Designing a minibinder against a hydrogenase maturation protease

A loop phenylalanine, neighbored by methionine and leucine side chains, is the most distinctive residue of this site on a hydrogenase maturation protease from an Acidobacteriota bacterium. The rest of the site mixes nonpolar residues with glutamates, across helices and nearby loops. Every structure and binding effect described here was predicted by computation, and none was measured.

Target sequence: MNKSGLTQHDGKALLIGIGNEWRGDDGVGILAARMIREAMIESLTVIEQSGDGAQLMEAWQGAGKVIIIDAMQSGAAPGAFRLMNAGQSPLPANILKGSSHTFGLVEAIELSRALGTLPRELFVYGIEGKQFEIGSALSAEAVKAAETLVAEFQKNV

Starting binder, 74 residues: MTKSEKIKELYEEMVELSGKSYIPLLEDLYETGLLKDFKDPNDPKYKEIFEKHKEVKAEDFIRFLKKFKEIFNE

This is the structural model for those sequences.
């Protein structure tokens, strides 16, 4: 066992839940990550991130496969979710929840692509949120979407 | 400094210098296939893209890319 046996280099995908728990459905990526971690899926290493681009780029350096779960604000029905392959093309404009980070997920992806450091496979699961006000709870729609996504990961163990 | 701290400082310097996000430029370079061989910003094939993104000086952009690569390759 090498010193990197706890990293994504041992064939595990790196799953990153992104969000802010204090802003309603912007916490849905964090919720989903926690639920997936509790499911004890051996093929995944699970971490939680705020969405800071520099931390994301450091976290996924050297990873072969990365899965992001983040909130969307695209005009779709609350609780809808969408799988996007950021490893093959840029994310559609204005689909992710607006971020307080001037250097966030979109910037991290495109800068990594330009540098040749983007993981070979990078997938983004966006969950459409309903409410994003400070102090608001996760909506029932967001919670249900997270539960559905977790069930999908459990089926693919 | 940690790697993420170095990245963050360099990104902030890059945005401060240009006053603009570099993401639209990066996306255009990628989608036109020009990012793959981007070595000389003065090559005529890049003229139209940098005219579209005129707030970004090609020499500054290349310098920042090289600095980012140093952080990740060392």
């Amino acid at each position: 066992m090498n010193k990197s046996g706890l990293t994504q280099h041992d064939g595990k995908a790196l799953l990153i839940g992104i969000g802010n728990e204090w802003r309603g459905d912007d916490g849905v990526g964090i919720l989903a990550a926690r639920m997936i971690r509790e499911a004890m899926i051996e093929s995944l290493t699970v971490i939680e991130q705020s969405g800071d681009g520099a931390q994301l780029m450091e976290a996924w350096q050297g990873a072969g496969k990365v899965i992001i779960i983040d909130a969307m604000q695209s005009g779709a029905a609350p609780g809808a979710f969408r799988l996007m392959n950021a490893g093959q093309s840029p994310l559609p404009a204005n689909i992710l929840k607006g971020s307080s980070h001037t250097f966030g997920l979109v910037e991290a992806i495109e800068l990594s692509r330009a540098l040749g450091t983007l993981p070979r496979e990078l997938f983004v699961y966006g969950i459409e949120g309903k409410q994003f006000e400070i102090g608001s709870a996760l909506s029932a729609e967001a919670v249900k979407a997270a539960e559905t996504l977790v069930a999908e990961f459990q089926k693919n163990v | 400094m940690t790697k993420s701290e170095k990245i963050k400082e360099l990104y902030e310097e890059m945005v401060e210098l240009s006053g603009k996000s570099y993401i639209p430029l990066l996306e255009d370079l990628y989608e036109t296939g020009l990012l793959k061989d981007f070595k000389d910003p003065n090559d005529p094939k890049y003229k139209e893209i940098f005219e579209k993104h005129k707030e970004v000086k090609a020499e500054d952009f290349i310098r920042f890319l090289k600095k980012f690569k140093e952080i990740f390759n060392e």

Each mutant was made from the current lead, initially the starting binder, and ranked against it. All changes were in the binder.

Mutant 1. Lys69, which lay against the target's Leu115 from helix 4, was changed to Asn. The mutant ranked far lower, and the complex could not be modelled reliably. Lysine has a long hydrocarbon stem that can cover a leucine while its charged tip stays in water, and the short, polar asparagine probably could not do the same.

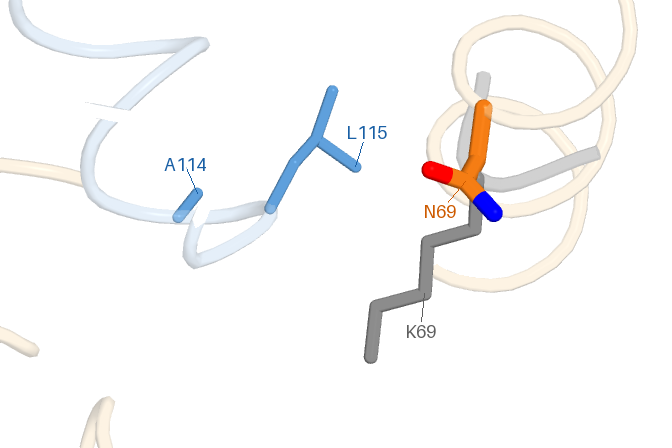
Lys69 to Asn beside the target's Ala114 and Leu115, with the old side chain gray, the new one orange and target residues blue. These views use one predicted model apiece and draw its polar contacts as dashes; a bond that most other predictions lack is treated as absent in the text.

Mutant 2. In helix 1, Ser4 went to Lys and Ile7 to Leu. The serine had sat against the target's Ala54, Gln55 and Glu58, hydrogen bonding to Glu58 through side chain and backbone, while the isoleucine touched Ala54, Met57 and Phe103. This pair ranked far lower, with no dependable placement on the target. Lysine may have been too large, or leucine the wrong shape, but the two effects could not be separated.

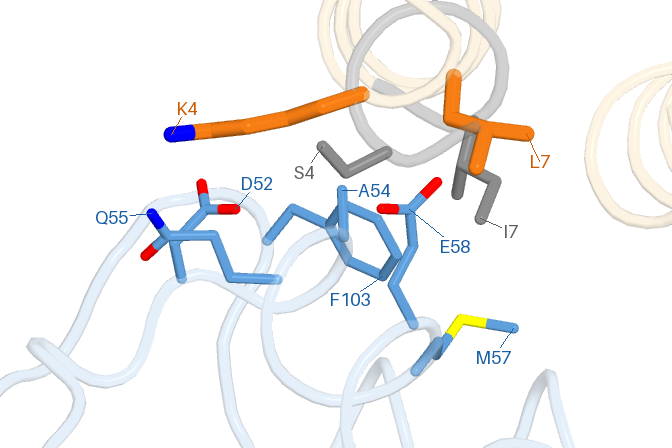
Ser4 to Lys and Ile7 to Leu, with the target's Ala54, Gln55, Met57, Glu58 and Phe103.

Mutant 3. Lys3 to Glu reversed the charge of a helix 1 residue that rested on the target's Glu58 and hydrogen bonded to Gln61. The ranking fell steeply. Glu3 still touched Glu58, but now brought like charges together and lacked the bond to Gln61, both plausible reasons for the drop.

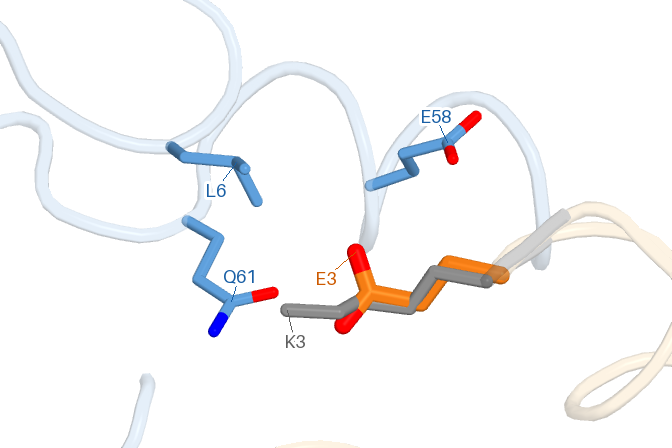
Lys3 to Glu near the target's Glu58 and Gln61.

Mutant 4. Lys3, next to the target's Glu58 and Gln61, went to Arg, and Leu26, against the target's Glu110 from helix 2, went to Phe. The result ranked far below the current lead, and its binding mode was uncertain. Arginine kept the positive charge, so either its broader head fitted poorly or the new ring at 26 crowded the interface, or both.

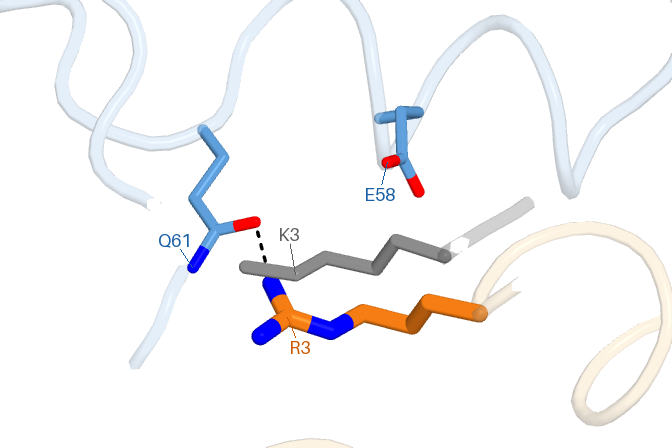
Lys3 to Arg with the target's Glu58 and Gln61.

Mutant 5. Tyr11 to Phe was combined with Glu55 to Gly. The helix 1 tyrosine had touched the target's Phe103 and Glu107, whereas the loop glutamate had no consistent target contact. The combination ranked far lower and gave no trustworthy complex. Losing the hydroxyl may have mattered, though glycine could also have loosened the binder's loop.

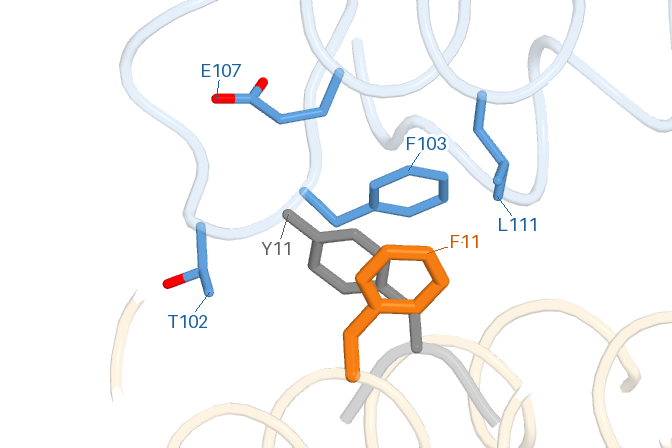
Tyr11 to Phe among the target's Thr102, Phe103, Glu107 and Leu111.

Mutant 6. In helix 2, Glu27 was changed to Tyr and Tyr30 to Phe. Glu27 had touched the target's Pro90 and lain close to the like charge of Glu110; Tyr30 had touched Pro90 and Arg113 and hydrogen bonded to the Gln88 backbone. This mutant ranked higher and became the current lead. Tyr27 lay on Pro90 and Glu110 and bonded to the Leu91 backbone, while Phe30 gave up the Gln88 bond and covered Ser89, Pro90 and Arg113. The binder's Leu35 also reached Arg113, and its Leu65 reached Leu115. Trading a repulsive charge for a ring against proline is a likely explanation, although neither change was tested alone.

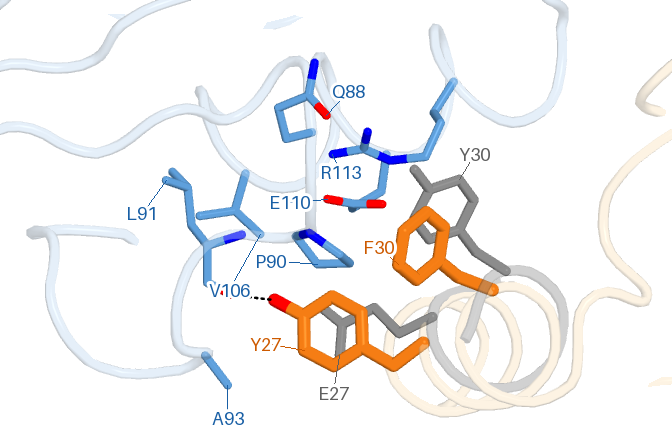
Glu27 to Tyr and Tyr30 to Phe, with the target's Gln88, Pro90, Leu91, Glu110 and Arg113.

Mutant 7. Tyr11, against the target's Phe103 and Glu107, was changed to Ser. It ranked far lower, and no reliable pose emerged. Serine retained a hydroxyl but had neither the reach of tyrosine nor its ring, which presumably left Phe103 poorly covered.

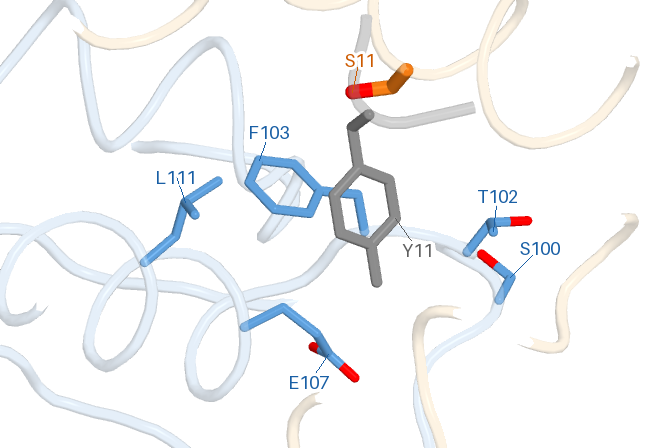
Tyr11 to Ser near the target's Phe103, Glu107 and Leu111.

Mutant 8. Tyr11 went to Phe beside the target's Phe103 and Glu107, and Phe30, which covered Ser89, Pro90 and Arg113, went back to Tyr. The pair landed far lower in the ranking, without a convincing docked structure. Since the starting binder had accommodated Tyr30, suspicion fell on position 11, though Tyr30 might instead have sat badly beside the new Tyr27.

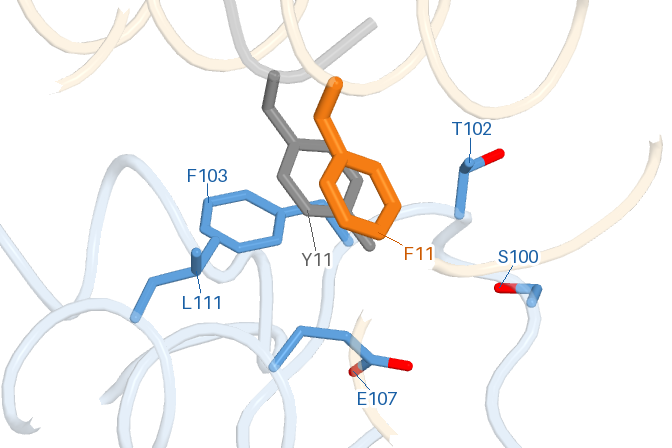
Tyr11 to Phe with the target's Ser100, Thr102, Phe103 and Glu107.

Mutant 9. Phe38 to Leu, in a loop, was paired with Phe64 to Tyr, in helix 4. Neither phenylalanine had made lasting contact with the target. The mutant ranked higher and took over as the current lead. The new residues also stayed off the target. Elsewhere, the binder's Leu65 gained Ala114, its Ile23 lost Glu107, and its Tyr27 lost the bond to Leu91. These contacts did not explain the gain, which may have come from within the binder's fold.

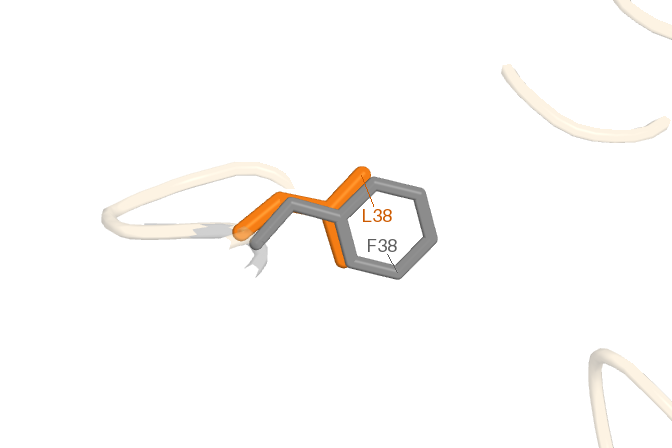
Phe38 to Leu, with no target residue near enough to be drawn.

Mutant 10. Lys8 in helix 1, which formed a salt bridge with the target's Asp52, was changed to Ser. The change ranked higher and was carried forward. Ser8 only grazed Ala54, and the binder's Leu65 lost contact with Ala114. No new interaction accounted for the improvement. An exposed salt bridge often contributes little, because water competes for both charges, and a smaller residue may have let the helix settle more comfortably.

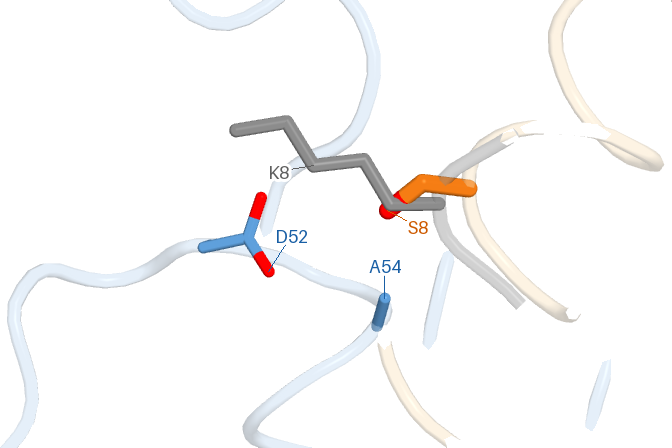
Lys8 to Ser beside the target's Asp52 and Ala54.

Mutant 11. Lys20 to Ser shortened a helix 2 residue that touched the target's Thr102, hydrogen bonded to its backbone and formed a salt bridge with Glu107. The two designs ranked about level, so the current lead stayed. Ser20 made no persistent contact. The binder's Ile23 picked up Val106 and Glu107 and its Tyr27 regained the Leu91 bond, while its Tyr11 lost Leu111 and its Leu26 lost Ala114. Either the lysine's interactions were worth little or this rearrangement made up for them.

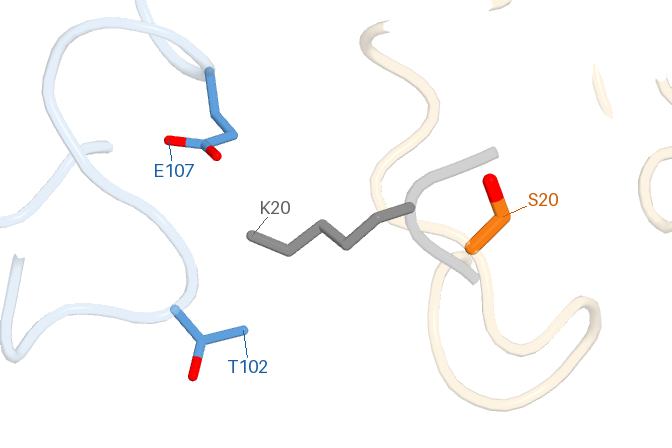
Lys20 to Ser with the target's Thr102 and Glu107.

Mutant 12. Lys69, on the target's Leu115, went to Met, and the terminal Glu74, which had no regular target contact, went to Leu. Together they ranked far lower. Met69 kept Leu115 and Leu74 reached Thr117, but the binder's Phe72 lost a backbone hydrogen bond to Gln61 and its Tyr11 lost Leu111. Replacing charged residues with greasy ones may have shifted the end of helix 4, with either change possibly responsible.

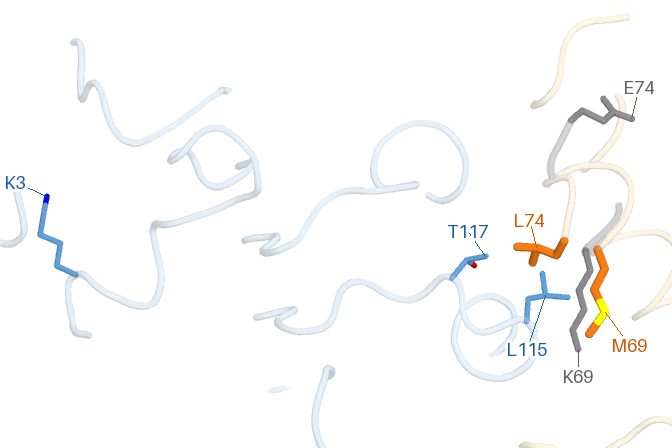
Lys69 to Met and Glu74 to Leu near the target's Leu115 and Thr117.

Mutant 13. Phe68, another helix 4 residue on the target's Leu115, was changed to Met, and the non-contacting Glu74 to Gln. This mutant ranked lower. Met68 still touched Leu115 and Gln74 stayed clear of the target, but the binder's Lys69 lost Leu115 and its Leu26 lost Ala114, despite new contacts by its Ile23 and Tyr27. A flexible methionine may have supported this patch less well than a rigid ring, although the lost charge at 74 could also have counted.

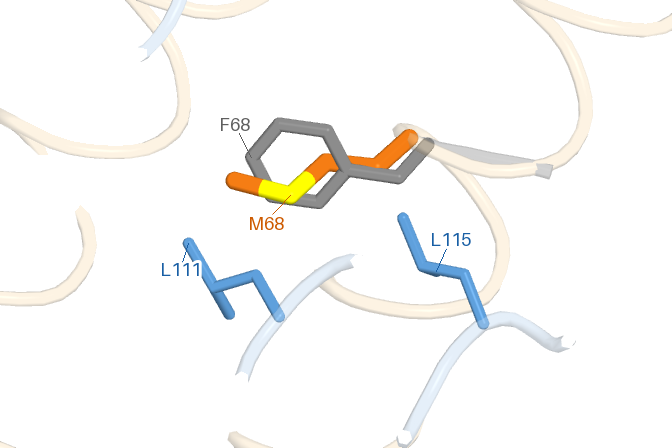
Phe68 to Met with the target's Leu111 and Leu115.

Mutant 14. Met14 to Ile in helix 1 came with Leu65 to Glu in helix 4. The old residues had touched the target's Leu111 and Leu115, respectively. The mutant dropped far below the current lead. Ile14 no longer held a target contact, and Glu65 merely brushed Ala114 and Leu115. The shorter reach at 14 and a charge beside nonpolar surface at 65 were both likely costs.

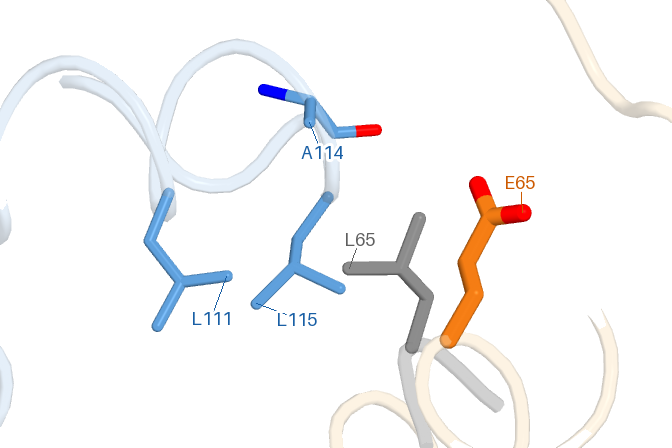
Leu65 to Glu beside the target's Leu111, Ala114 and Leu115.

Mutant 15. Tyr11, by now against the target's Phe103 and Leu111, went to Phe, and Tyr27, on Pro90 and Glu110, went to Arg. The outcome was a far lower rank. Phe11 kept those neighbors and added Glu107; Arg27 kept its own and bonded to the Leu91 backbone, without forming a salt bridge to Glu110. The binder's Phe30 lost Ser89 and its Leu65 lost Leu115, but the contacts hardly explained so large a fall. Every mutant with Phe11 had fared badly, suggesting a role for the hydroxyl, though each carried another change.

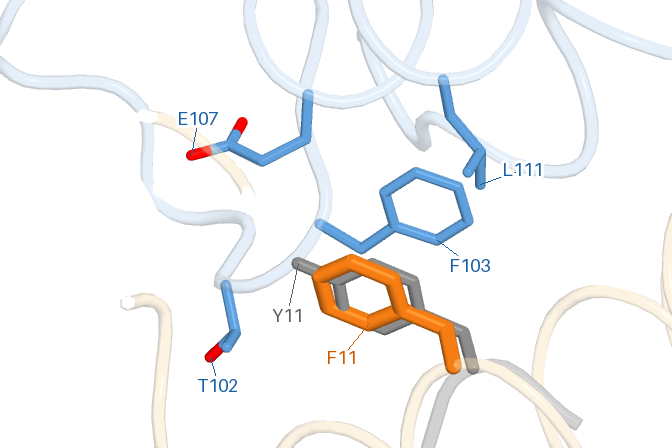
Tyr11 to Phe with the target's Phe103, Glu107 and Leu111.

Mutant 16. Lys3, resting on the target's Glu58 and bonded to Gln61, was changed to Ala. It ranked lower. Ala3 still touched Glu58 and made a backbone hydrogen bond to it, but the Gln61 bond was gone. The drop was milder than with glutamate in the earlier design, consistent with losing a useful side chain without adding repulsion.

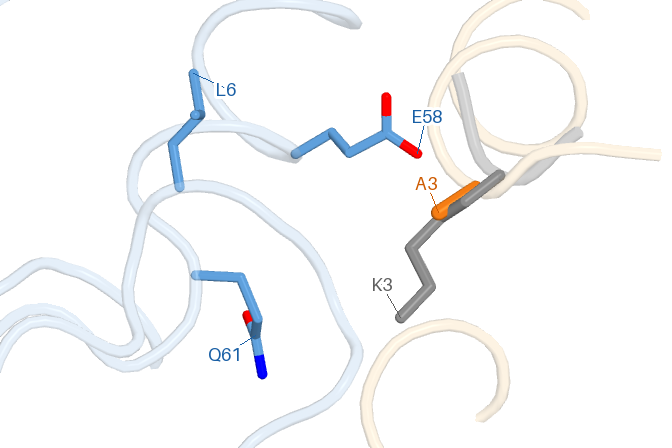
Lys3 to Ala near the target's Glu58 and Gln61.

Mutant 17. Ile23, which lay against the target's Glu110 from helix 2, was changed to Lys. This one ranked far lower. Lys23 formed a salt bridge with Glu107 and hydrogen bonded to the backbones of His101 and Thr102, but the pose shifted: the binder's Leu26 lost Ala114, its Tyr27 left Pro90 for Val106, and its Leu35 lost Arg113. The new polar bonds apparently did not repay the disturbed packing along helix 2.

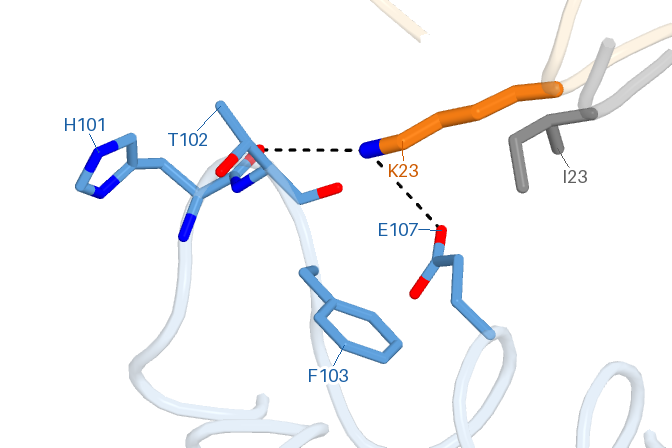
Ile23 to Lys with the target's His101, Thr102, Phe103 and Glu107, the old binder being overlaid on the new pose.

Mutant 18. In helix 2, Tyr22 went to Glu and Phe30 to Ala. The tyrosine had touched the target's Leu111, and the phenylalanine Ser89, Pro90 and Arg113. The pair ranked lower. Glu22 made no stable contact, and Ala30 only skimmed Pro90, Glu110 and Arg113. The binder's Tyr11 also lost Leu111 and its Leu26 lost Ala114. New contacts by its Ile23 and Tyr27 apparently could not replace the lost rings, whose separate contributions remained unknown.

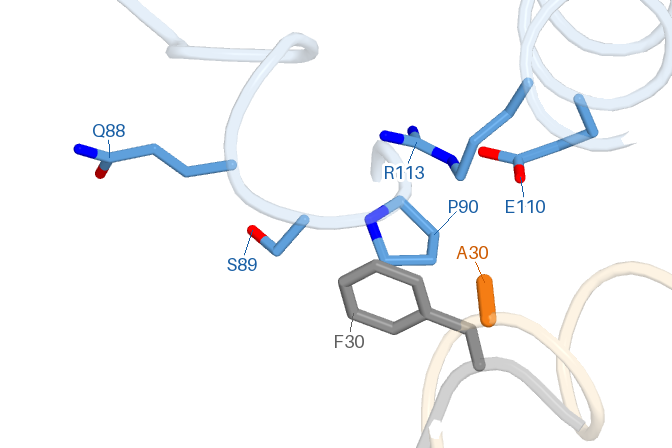
Phe30 to Ala with the target's Ser89, Pro90, Glu110 and Arg113.

The best design overall was mutant 10, which carried Lys8 to Ser, Glu27 to Tyr, Tyr30 to Phe, Phe38 to Leu and Phe64 to Tyr. It ranked far higher than the starting binder, and its interface was predicted with confidence.

Final sequence: MTKSEKISELYEEMVELSGKSYIPLLYDLFETGLLKDLKDPNDPKYKEIFEKHKEVKAEDFIRYLKKFKEIFNE

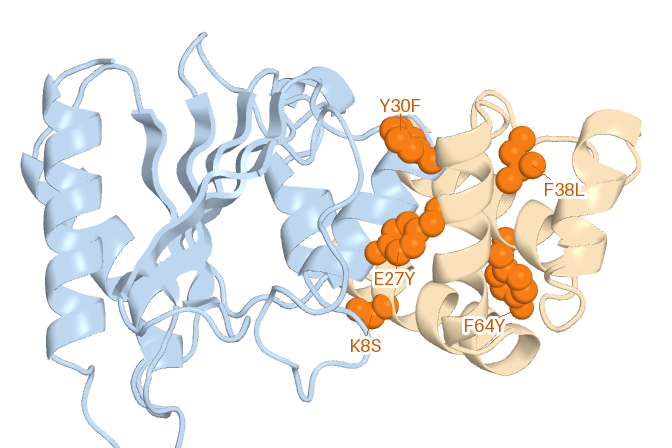
The whole final complex, with the target pale blue, the binder pale orange and the side chains that differ from the start as orange spheres.

For this target, the predictions favor broad nonpolar coverage with a few well-placed polar groups. On binder helix 1, they favor Lys3 beside the target's Glu58 and Gln61, and tyrosine at 11 against Phe103 and Leu111. A small hydrogen-bonding Ser4 and a branched Ile7 complete that surface, though they were only tested together. On helix 2, they favor a nonpolar Ile23 and Leu26 along the target's Glu110, with aromatic rings at 27 and 30 over Pro90. The target's Leu111 is covered by the binder's Met14 and Tyr22, and its Leu115 by Leu65, Phe68, Phe72 and the stem of Lys69. Much of this support comes from paired changes, as does that for Leu38 and Tyr64 away from the interface.

The predictions argue against acidic residues facing the target's Glu58 or Glu110, charge beside its leucines where a nonpolar residue fitted, and short polar replacements at binder positions 11 and 69. Salt bridges were a poor guide to predicted binding: removing one at 8 helped, removing one at 20 made little difference, and adding one at 23 came with a shifted pose and a far lower rank.